The target was a PIN domain-containing protein from Thermoprotei.

Target sequence: MRRTSCKVLLDTSTLMLIYDGVDPIELIDDAMEAKCEYLVPEPVIDELIRLSTQGLGFKSKAARLALKYLSGKVSVISLKGKKFKTADDFIKEYVKLNPDVIVATLDEDLKNYLKKLGIRIITWWFSKRKFIEI

Starting minibinder sequence: QSFRLPFAAILAAMELVPEGELFDYIIRKLEELLAEARRRGLRTEEDREAFRRAERELARFKRRRAQ

Predicted complex (target, then binder):
């Protein structure tokens, strides 16, 4: 059985945890007991860029911290010839083509969608301050 | 419609991310936005000023990379 992989897709909700002092790569590696490869969708990057200059509230600061954090740590992924309005739509299509990817997200609607497809999910357990596979 | 905010966002991101695949993506986004602005035209002085600044920053990056 050679189907296991440690490729982890980070969505915006997971990256926003950086503002709360969470190191998502380190803590996901801890949960996986492995050094994983980290992937960030182009539309997630686009969203972070847009948020980073809005100048109001904590979302702008969180987006700037996330962009700085990601430097040199991740691969940027795309779906050739396709444009997506939201990161969630990208992720839903990507996992159909790449079913061995593990998705790190806090978004309940996305979790529910991914469960129905049998996609592995890692999420944040707030009270324990750990990532867990669900 | 306006190009000012998209240019400002990309330039700010370039300062936060100095290298790597993410930086390469951000540079591609800047090049694409410059090309789109050339195709559609720039209607306000704010947009023209943002365009010129973006061109200067891309040129500055390319000179550093060539060294």
């Amino acid at each position: 059985m050679r189907r296991t992989s440690c490729k982890v897709l980070l969505d915006t909700s997971t990256l926003m945890l950086i503002y709360d002092g969470v190191d998502p790569i380190e803590l996901i590696d801890d949960a996986m007991e492995a050094k994983c490869e980290y992937l960030v969708p182009e539309p997630v990057i686009d969203e972070l860029i847009r948020l980073s200059t809005q100048g109001l509230g904590f979302k702008s600061k969180a987006a700037r911290l996330a962009l700085k954090y990601l430097s040199g740590k991740v691969s940027v992924i795309s779906l050739k010839g396709k444009k997506f309005k939201t990161a969630d739509d990208f992720i839903k299509e990507y996992v159909k083509l790449n079913p061995d990817v593990i998705v790190a997200t806090l978004d309940e609607d996305l979790k529910n969608y991914l469960k129905k497809l049998g996609i592995r999910i890692i999420t944040w357990w707030f009270s324990k301050r750990k990532f867990i596979e669900i | 419609q306006s190009f000012r905010l998209p240019f400002a966002a990309i330039l700010a991101a370039m300062e936060l991310v100095p290298e790597g695949e993410l930086f390469d993506y951000i540079i591609r986004k800047l090049e694409e936005l410059l090309a789109e602005a050339r195709r559609r035209g720039l209607r306000t002085e704010e947009d023209r000023e943002a365009f010129r600044r973006a061109e200067r920053e891309l040129a500055r990056f390319k000179r550093r990379r060539a060294q």

All structures and changes in binding described here were predicted by computer, and none was measured at the bench.

## Candidate 1: Pro18Lys

Pro18Lys, in the loop between the binder's first two helices, improved predicted binding. The proline had only grazed target Ser71, whereas the lysine made a backbone hydrogen bond to it. Next door, binder Glu19 settled against target Gly72 and gained a hydrogen bond between their main chains. Removing the proline ring may have let the loop fit this stretch of the target more closely. This design became the running best.

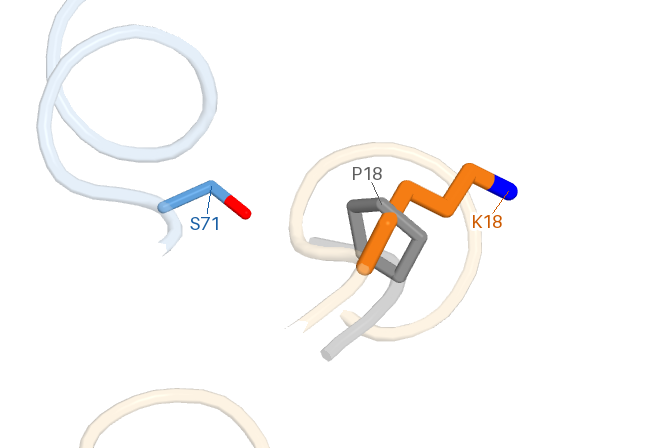
Pro18Lys beside target Ser71, with the old side chain in gray, the new one in orange and the target in blue. In every panel, a dashed line is a polar contact in that particular model; the description keeps to bonds found in a majority of the models.

## Candidate 2: Leu22Ala

With Leu22Ala in helix 2, the design ranked far lower than the running best. The leucine had rested on a hydrophobic patch formed by target Ile45, Leu70 and Val76, and alanine reached only Leu70. Binder Glu19 also lost its packing against target Gly72. In this background, the smaller side chain seemed to leave both the helix and the adjoining loop less well supported.

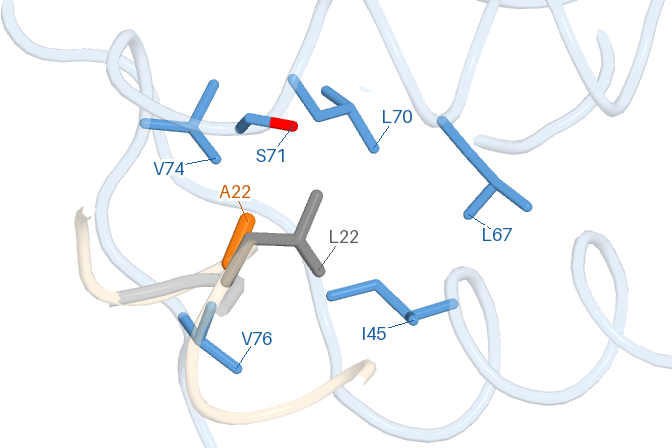
Leu22Ala with target Ile45, Leu67, Leu70, Ser71, Val74 and Val76.

## Candidate 3: Glu21Lys

The charge reversal Glu21Lys, in helix 2, left predicted binding essentially unchanged. Lysine still lay against target Ser75 but gave up the glutamate's hydrogen bonds to that serine and to the backbone of target Val76. Apparently neither those bonds nor the negative charge was indispensable. The mutation was not carried forward.

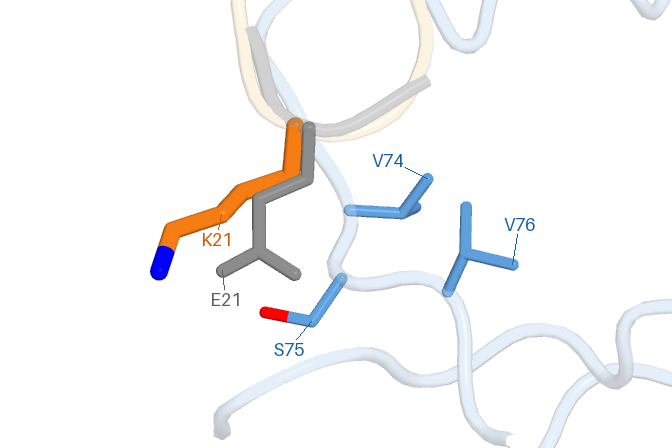
Glu21Lys next to target Val74, Ser75 and Val76.

## Candidate 4: Ala9Ile + Leu22Gly

Ala9Ile + Leu22Gly was predicted to be very harmful, and the binder could no longer be placed reliably. Ala9, in helix 1, had been in marginal contact with target Ile49 and Thr53, while Leu22 had covered the hydrophobic patch. Glycine offers no side chain and tends to destabilize helices, and isoleucine might have crowded its neighbors, but the two effects could not be separated.

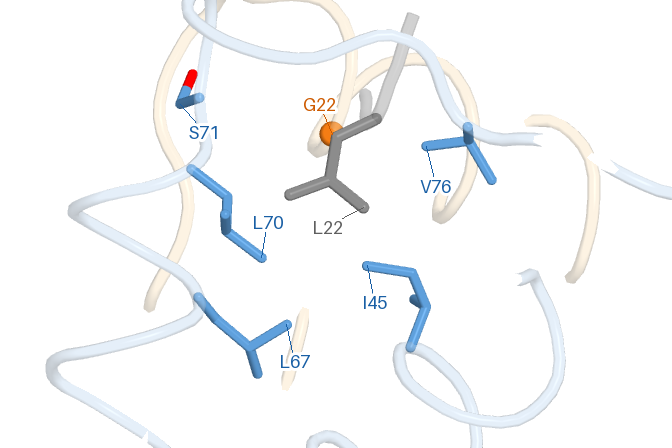
Leu22Gly with target Ile45, Leu67, Leu70, Ser71 and Val76.

## Candidate 5: Tyr25Lys

Tyr25Lys, in helix 2, sharply reduced predicted binding. The tyrosine had lain across target Glu42, Ile45, Asp46 and Val76 and hydrogen-bonded to Asp46. Lysine kept only the Val76 contact, and a new salt bridge from binder Lys29 to target Glu42 did not make up the difference. Despite the nearby acids, this site appeared to prefer a broad ring with a polar tip to a flexible positive side chain.

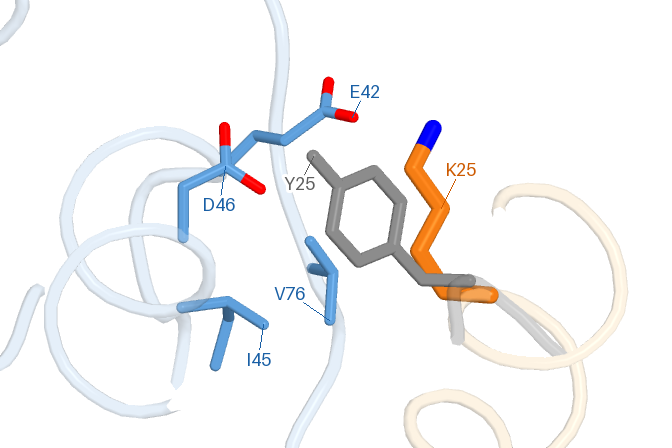
Tyr25Lys against target Glu42, Ile45, Asp46 and Val76.

## Candidate 6: Ala13Arg + Leu22Met

The design carrying Ala13Arg + Leu22Met ranked much lower and gave no trustworthy binding geometry. Ala13, in helix 1, had sat against target Ile49, where a long, charged arginine would plausibly be hard to accommodate. Methionine was the more conservative change, but it was never tested alone and could have contributed.

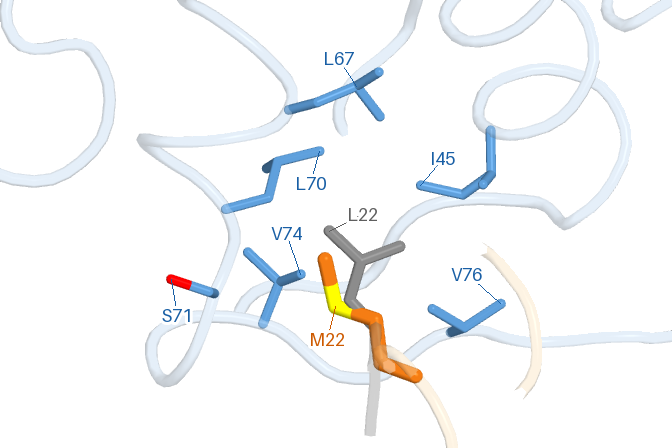
Leu22Met among target Ile45, Leu67, Leu70, Ser71, Val74 and Val76.

## Candidate 7: Lys18Pro + Leu22Ala

Together, Lys18Pro + Leu22Ala were predicted to be harmless, ranking about level with the running best. The restored proline leaned on target Lys68 and Ser71, and Ala22 again reached only target Leu70. The loop lost its backbone hydrogen bonds to target Ser71 and Gly72, along with the contact between binder Val17 and Ser71. In exchange, binder Glu21 and Ile26 picked up packing against target Val76 and Ile49, respectively.

This rearrangement may explain why an alanine that had been so costly alone was now tolerated. The running best stayed in place.

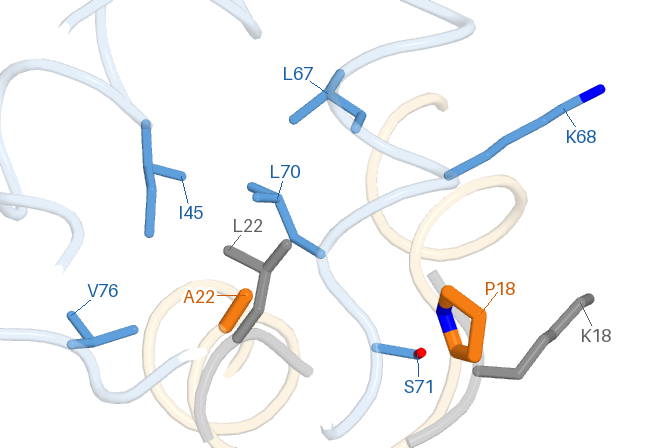
Lys18Pro + Leu22Ala with target Ile45, Leu67, Lys68, Leu70, Ser71 and Val76.

## Candidate 8: Glu21Trp

Glu21Trp was predicted to impair binding severely. Tryptophan stayed in contact with target Ser75 but lost the hydrogen bonds to Ser75 and the Val76 backbone. Lysine had lost the same bonds without penalty, so their absence could not account for the result. The bulky, rigid indole may simply have suited this spot less well than a flexible polar side chain.

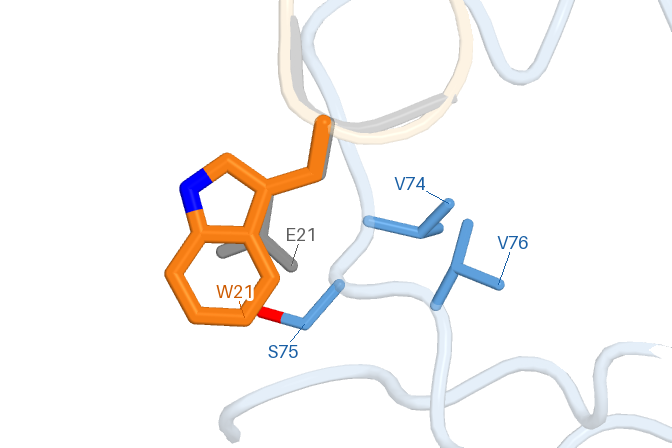
Glu21Trp next to target Val74, Ser75 and Val76.

## Candidate 9: Leu16Lys + Glu21Asp

After Leu16Lys + Glu21Asp, predicted binding was greatly reduced, and the binder's position became uncertain. Leu16, in helix 1, had nestled against target Arg64 and Leu67, so lysine would have brought a positive charge up to an arginine and a hydrophobic residue. Aspartate shortened the side chain that had reached target Ser75 and Val76. Either mutation could have been responsible.

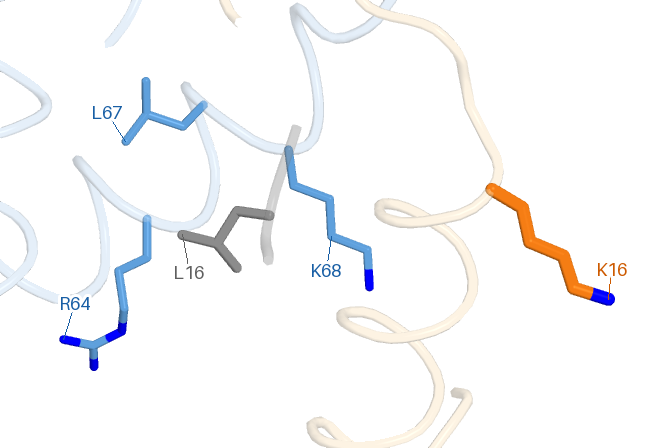
Leu16Lys, laid onto the earlier design's pose, with target Arg64, Leu67 and Lys68.

## Candidate 10: Leu16Asp + Lys18Ser

Leu16Asp + Lys18Ser ranked far below the running best, with no dependable model of the complex. Short, charged aspartate was probably a poor substitute for leucine against target Leu67, even with Arg64 nearby. Serine could in principle have preserved the backbone hydrogen bond from position 18 to target Ser71, although its own effect was not isolated.

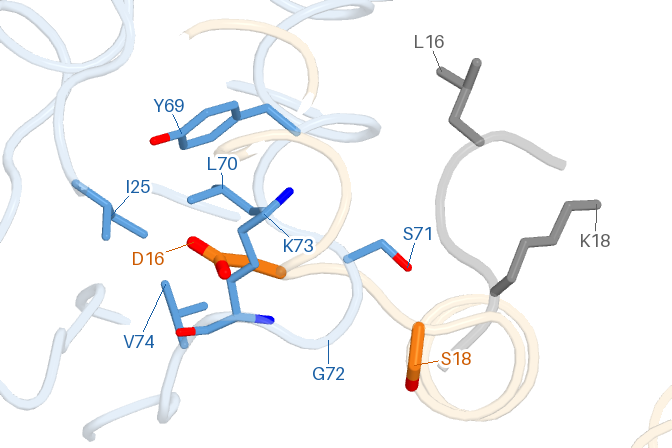
Leu16Asp + Lys18Ser, superimposed on the earlier design's pose, with target residues including Leu70, Ser71 and Gly72.

## Candidate 11: Val17Leu + Tyr25Leu

Val17Leu + Tyr25Leu strongly reduced predicted binding, and the binder shifted on the target. In the loop, valine had fitted against target Leu67 and Ser71, whereas leucine only brushed them and Lys68. Leu25 retained contact with target Glu42, Ile45 and Val76 but lost both the packing and the hydrogen bond at Asp46.

Binder Ile26 now met target Ile49, and binder Lys29 formed a salt bridge with target Glu42. Meanwhile, binder Ala13 and Leu16 came away from target Ile49 and Leu67, and binder Glu19 lost its backbone bond to Ser71. The shift seemed to trade the hold of helix 1 and the loop for less useful contacts on helix 2.

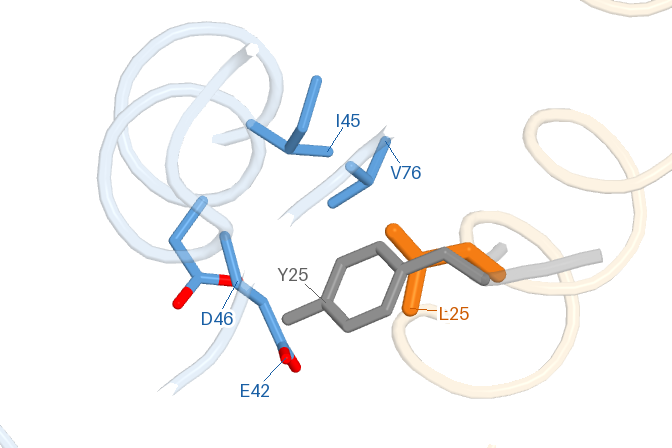
Tyr25Leu against target Glu42, Ile45, Asp46 and Val76.

## Candidate 12: Arg4Tyr + Leu22Ala

Arg4Tyr + Leu22Ala was predicted to be helpful, and both mutations joined Lys18 in the running best. Position 4, in helix 1, made no consistent target contact as either residue. Ala22 only skimmed target Ile45, Leu70 and Val76, while binder Glu21 gained packing against target Val76, as did binder Lys29 against target Asp46.

Only Arg4Tyr distinguished this design from candidate 2, so the tyrosine made the difference in the Ala22 background. The contacts did not reveal how, though an indirect effect on the arrangement of the helices was possible.

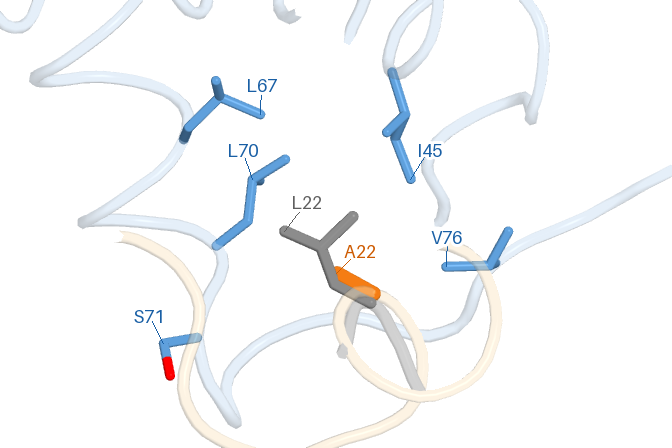
Leu22Ala with target Ile45, Leu67, Leu70, Ser71 and Val76.

## Candidate 13: Glu19Lys + Arg60Glu

Glu19Lys + Arg60Glu ranked far lower than the new running best and left the binding mode unresolved. Glu19 had tied the binder's loop to target Ser71 and Gly72 through backbone hydrogen bonds, whereas Arg60, in helix 3, had no persistent contact with the target. The loop mutation was the likelier cause, but this pair alone could not establish that.

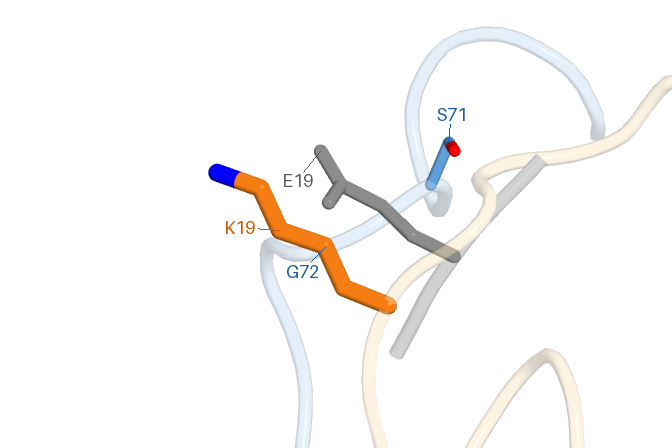
Glu19Lys, laid onto the earlier design's pose, beside target Ser71 and Gly72.

## Candidate 14: Val17Met + Lys29Pro

The combination Val17Met + Lys29Pro was predicted to be highly damaging, and no convincing complex emerged. Proline removed the side chain that had formed a salt bridge with target Asp46, and probably distorted helix 2 as well. Methionine put a longer chain where valine had tucked against target Leu67 and Ser71. How much each contributed remained unknown.

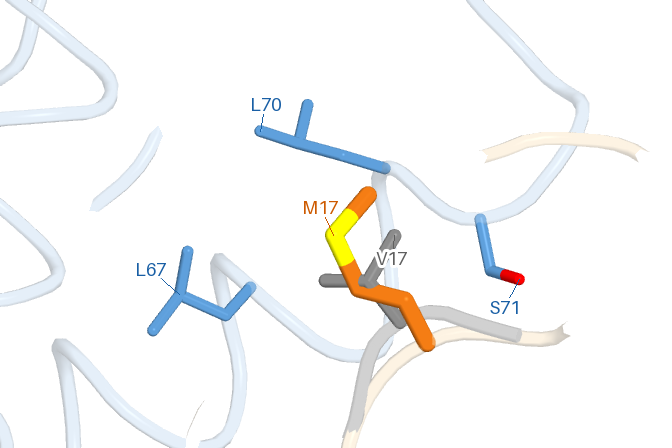
Val17Met, overlaid on the earlier design's pose, with target Leu67, Leu70 and Ser71.

## Candidate 15: Glu19Lys

On its own, Glu19Lys greatly impaired predicted binding, again leaving the binder without a reliable placement. Arg60Glu had therefore not been needed for the drop in candidate 13. Because Glu19 bonded to target Ser71 and Gly72 through its backbone, which lysine shares, those contacts did not directly explain the loss. The charge reversal may have altered the loop's shape or been repelled by target Lys68 and Lys73.

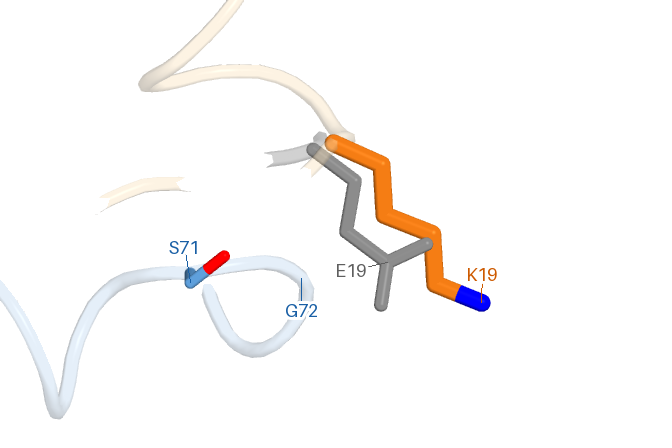
Glu19Lys with target Ser71 and Gly72, shown on the earlier design's pose.

## Candidate 16: Glu19Lys + Glu49Arg

With Glu19Lys + Glu49Arg, predicted binding was much reduced and the complex was poorly defined. Binder Glu49, in helix 3, had made no stable contact with the target, and changing it to arginine did not rescue the loop mutation. Neither change was kept.

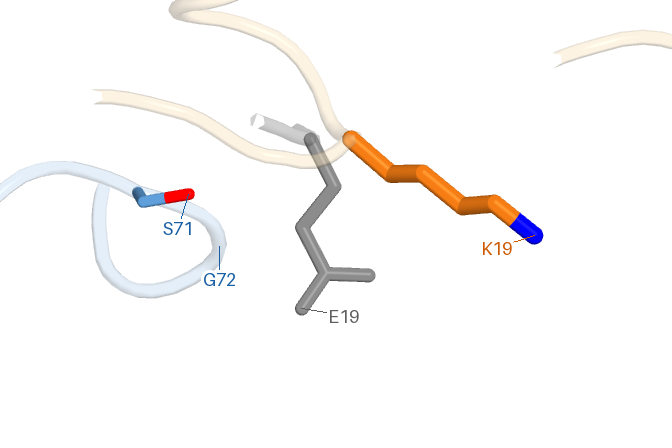
Glu19Lys, superimposed on the earlier design's pose, near target Ser71 and Gly72.

## The final design and the target's preferences

The best design overall was candidate 12, carrying Arg4Tyr + Pro18Lys + Leu22Ala. It ranked far higher than the start, and its interface was predicted with confidence.

Final sequence: QSFYLPFAAILAAMELVKEGEAFDYIIRKLEELLAEARRRGLRTEEDREAFRRAERELARFKRRRAQ

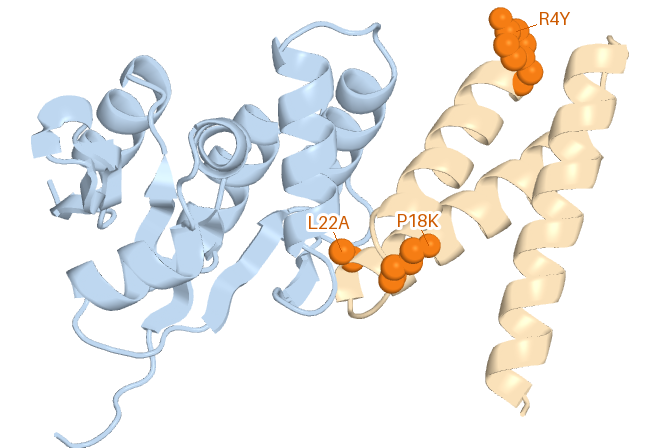
The whole final complex, with the target in pale blue, the binder in pale orange and the side chains that differ from the start as orange spheres.

On binder helix 1, the predictions favored a small Ala13 against target Ile49 and a hydrophobic Leu16 against target Arg64, Leu67 and Lys68, followed in the loop by a compact Val17 on Leu67 and Ser71. Charged replacements at 13 and 16 and larger ones at 17 fared badly, though always alongside a second mutation. The rest of the loop did best with Lys18 and Glu19 making backbone hydrogen bonds to the target's Ser71 and Gly72 segment. Lysine at 19 was clearly one to avoid.

On helix 2, the predictions favored tyrosine at 25, spanning target Glu42, Ile45 and Val76 and hydrogen-bonding to Asp46. Nearby, binder Arg28 and Lys29 formed salt bridges with target Glu42 and Asp46, respectively. Lysine could not stand in for the tyrosine, and the one design with proline at 29 ranked poorly. Position 21, against target Ser75 and Val76, accepted a flexible glutamate or lysine but not tryptophan.

Position 22 depended on its background: alanine was predicted to be harmful alone, harmless with Pro18, and part of the best design with Tyr4. The predictions favored trimming that leucine only in company with Arg4Tyr, a mutation that itself made no steady contact with the target.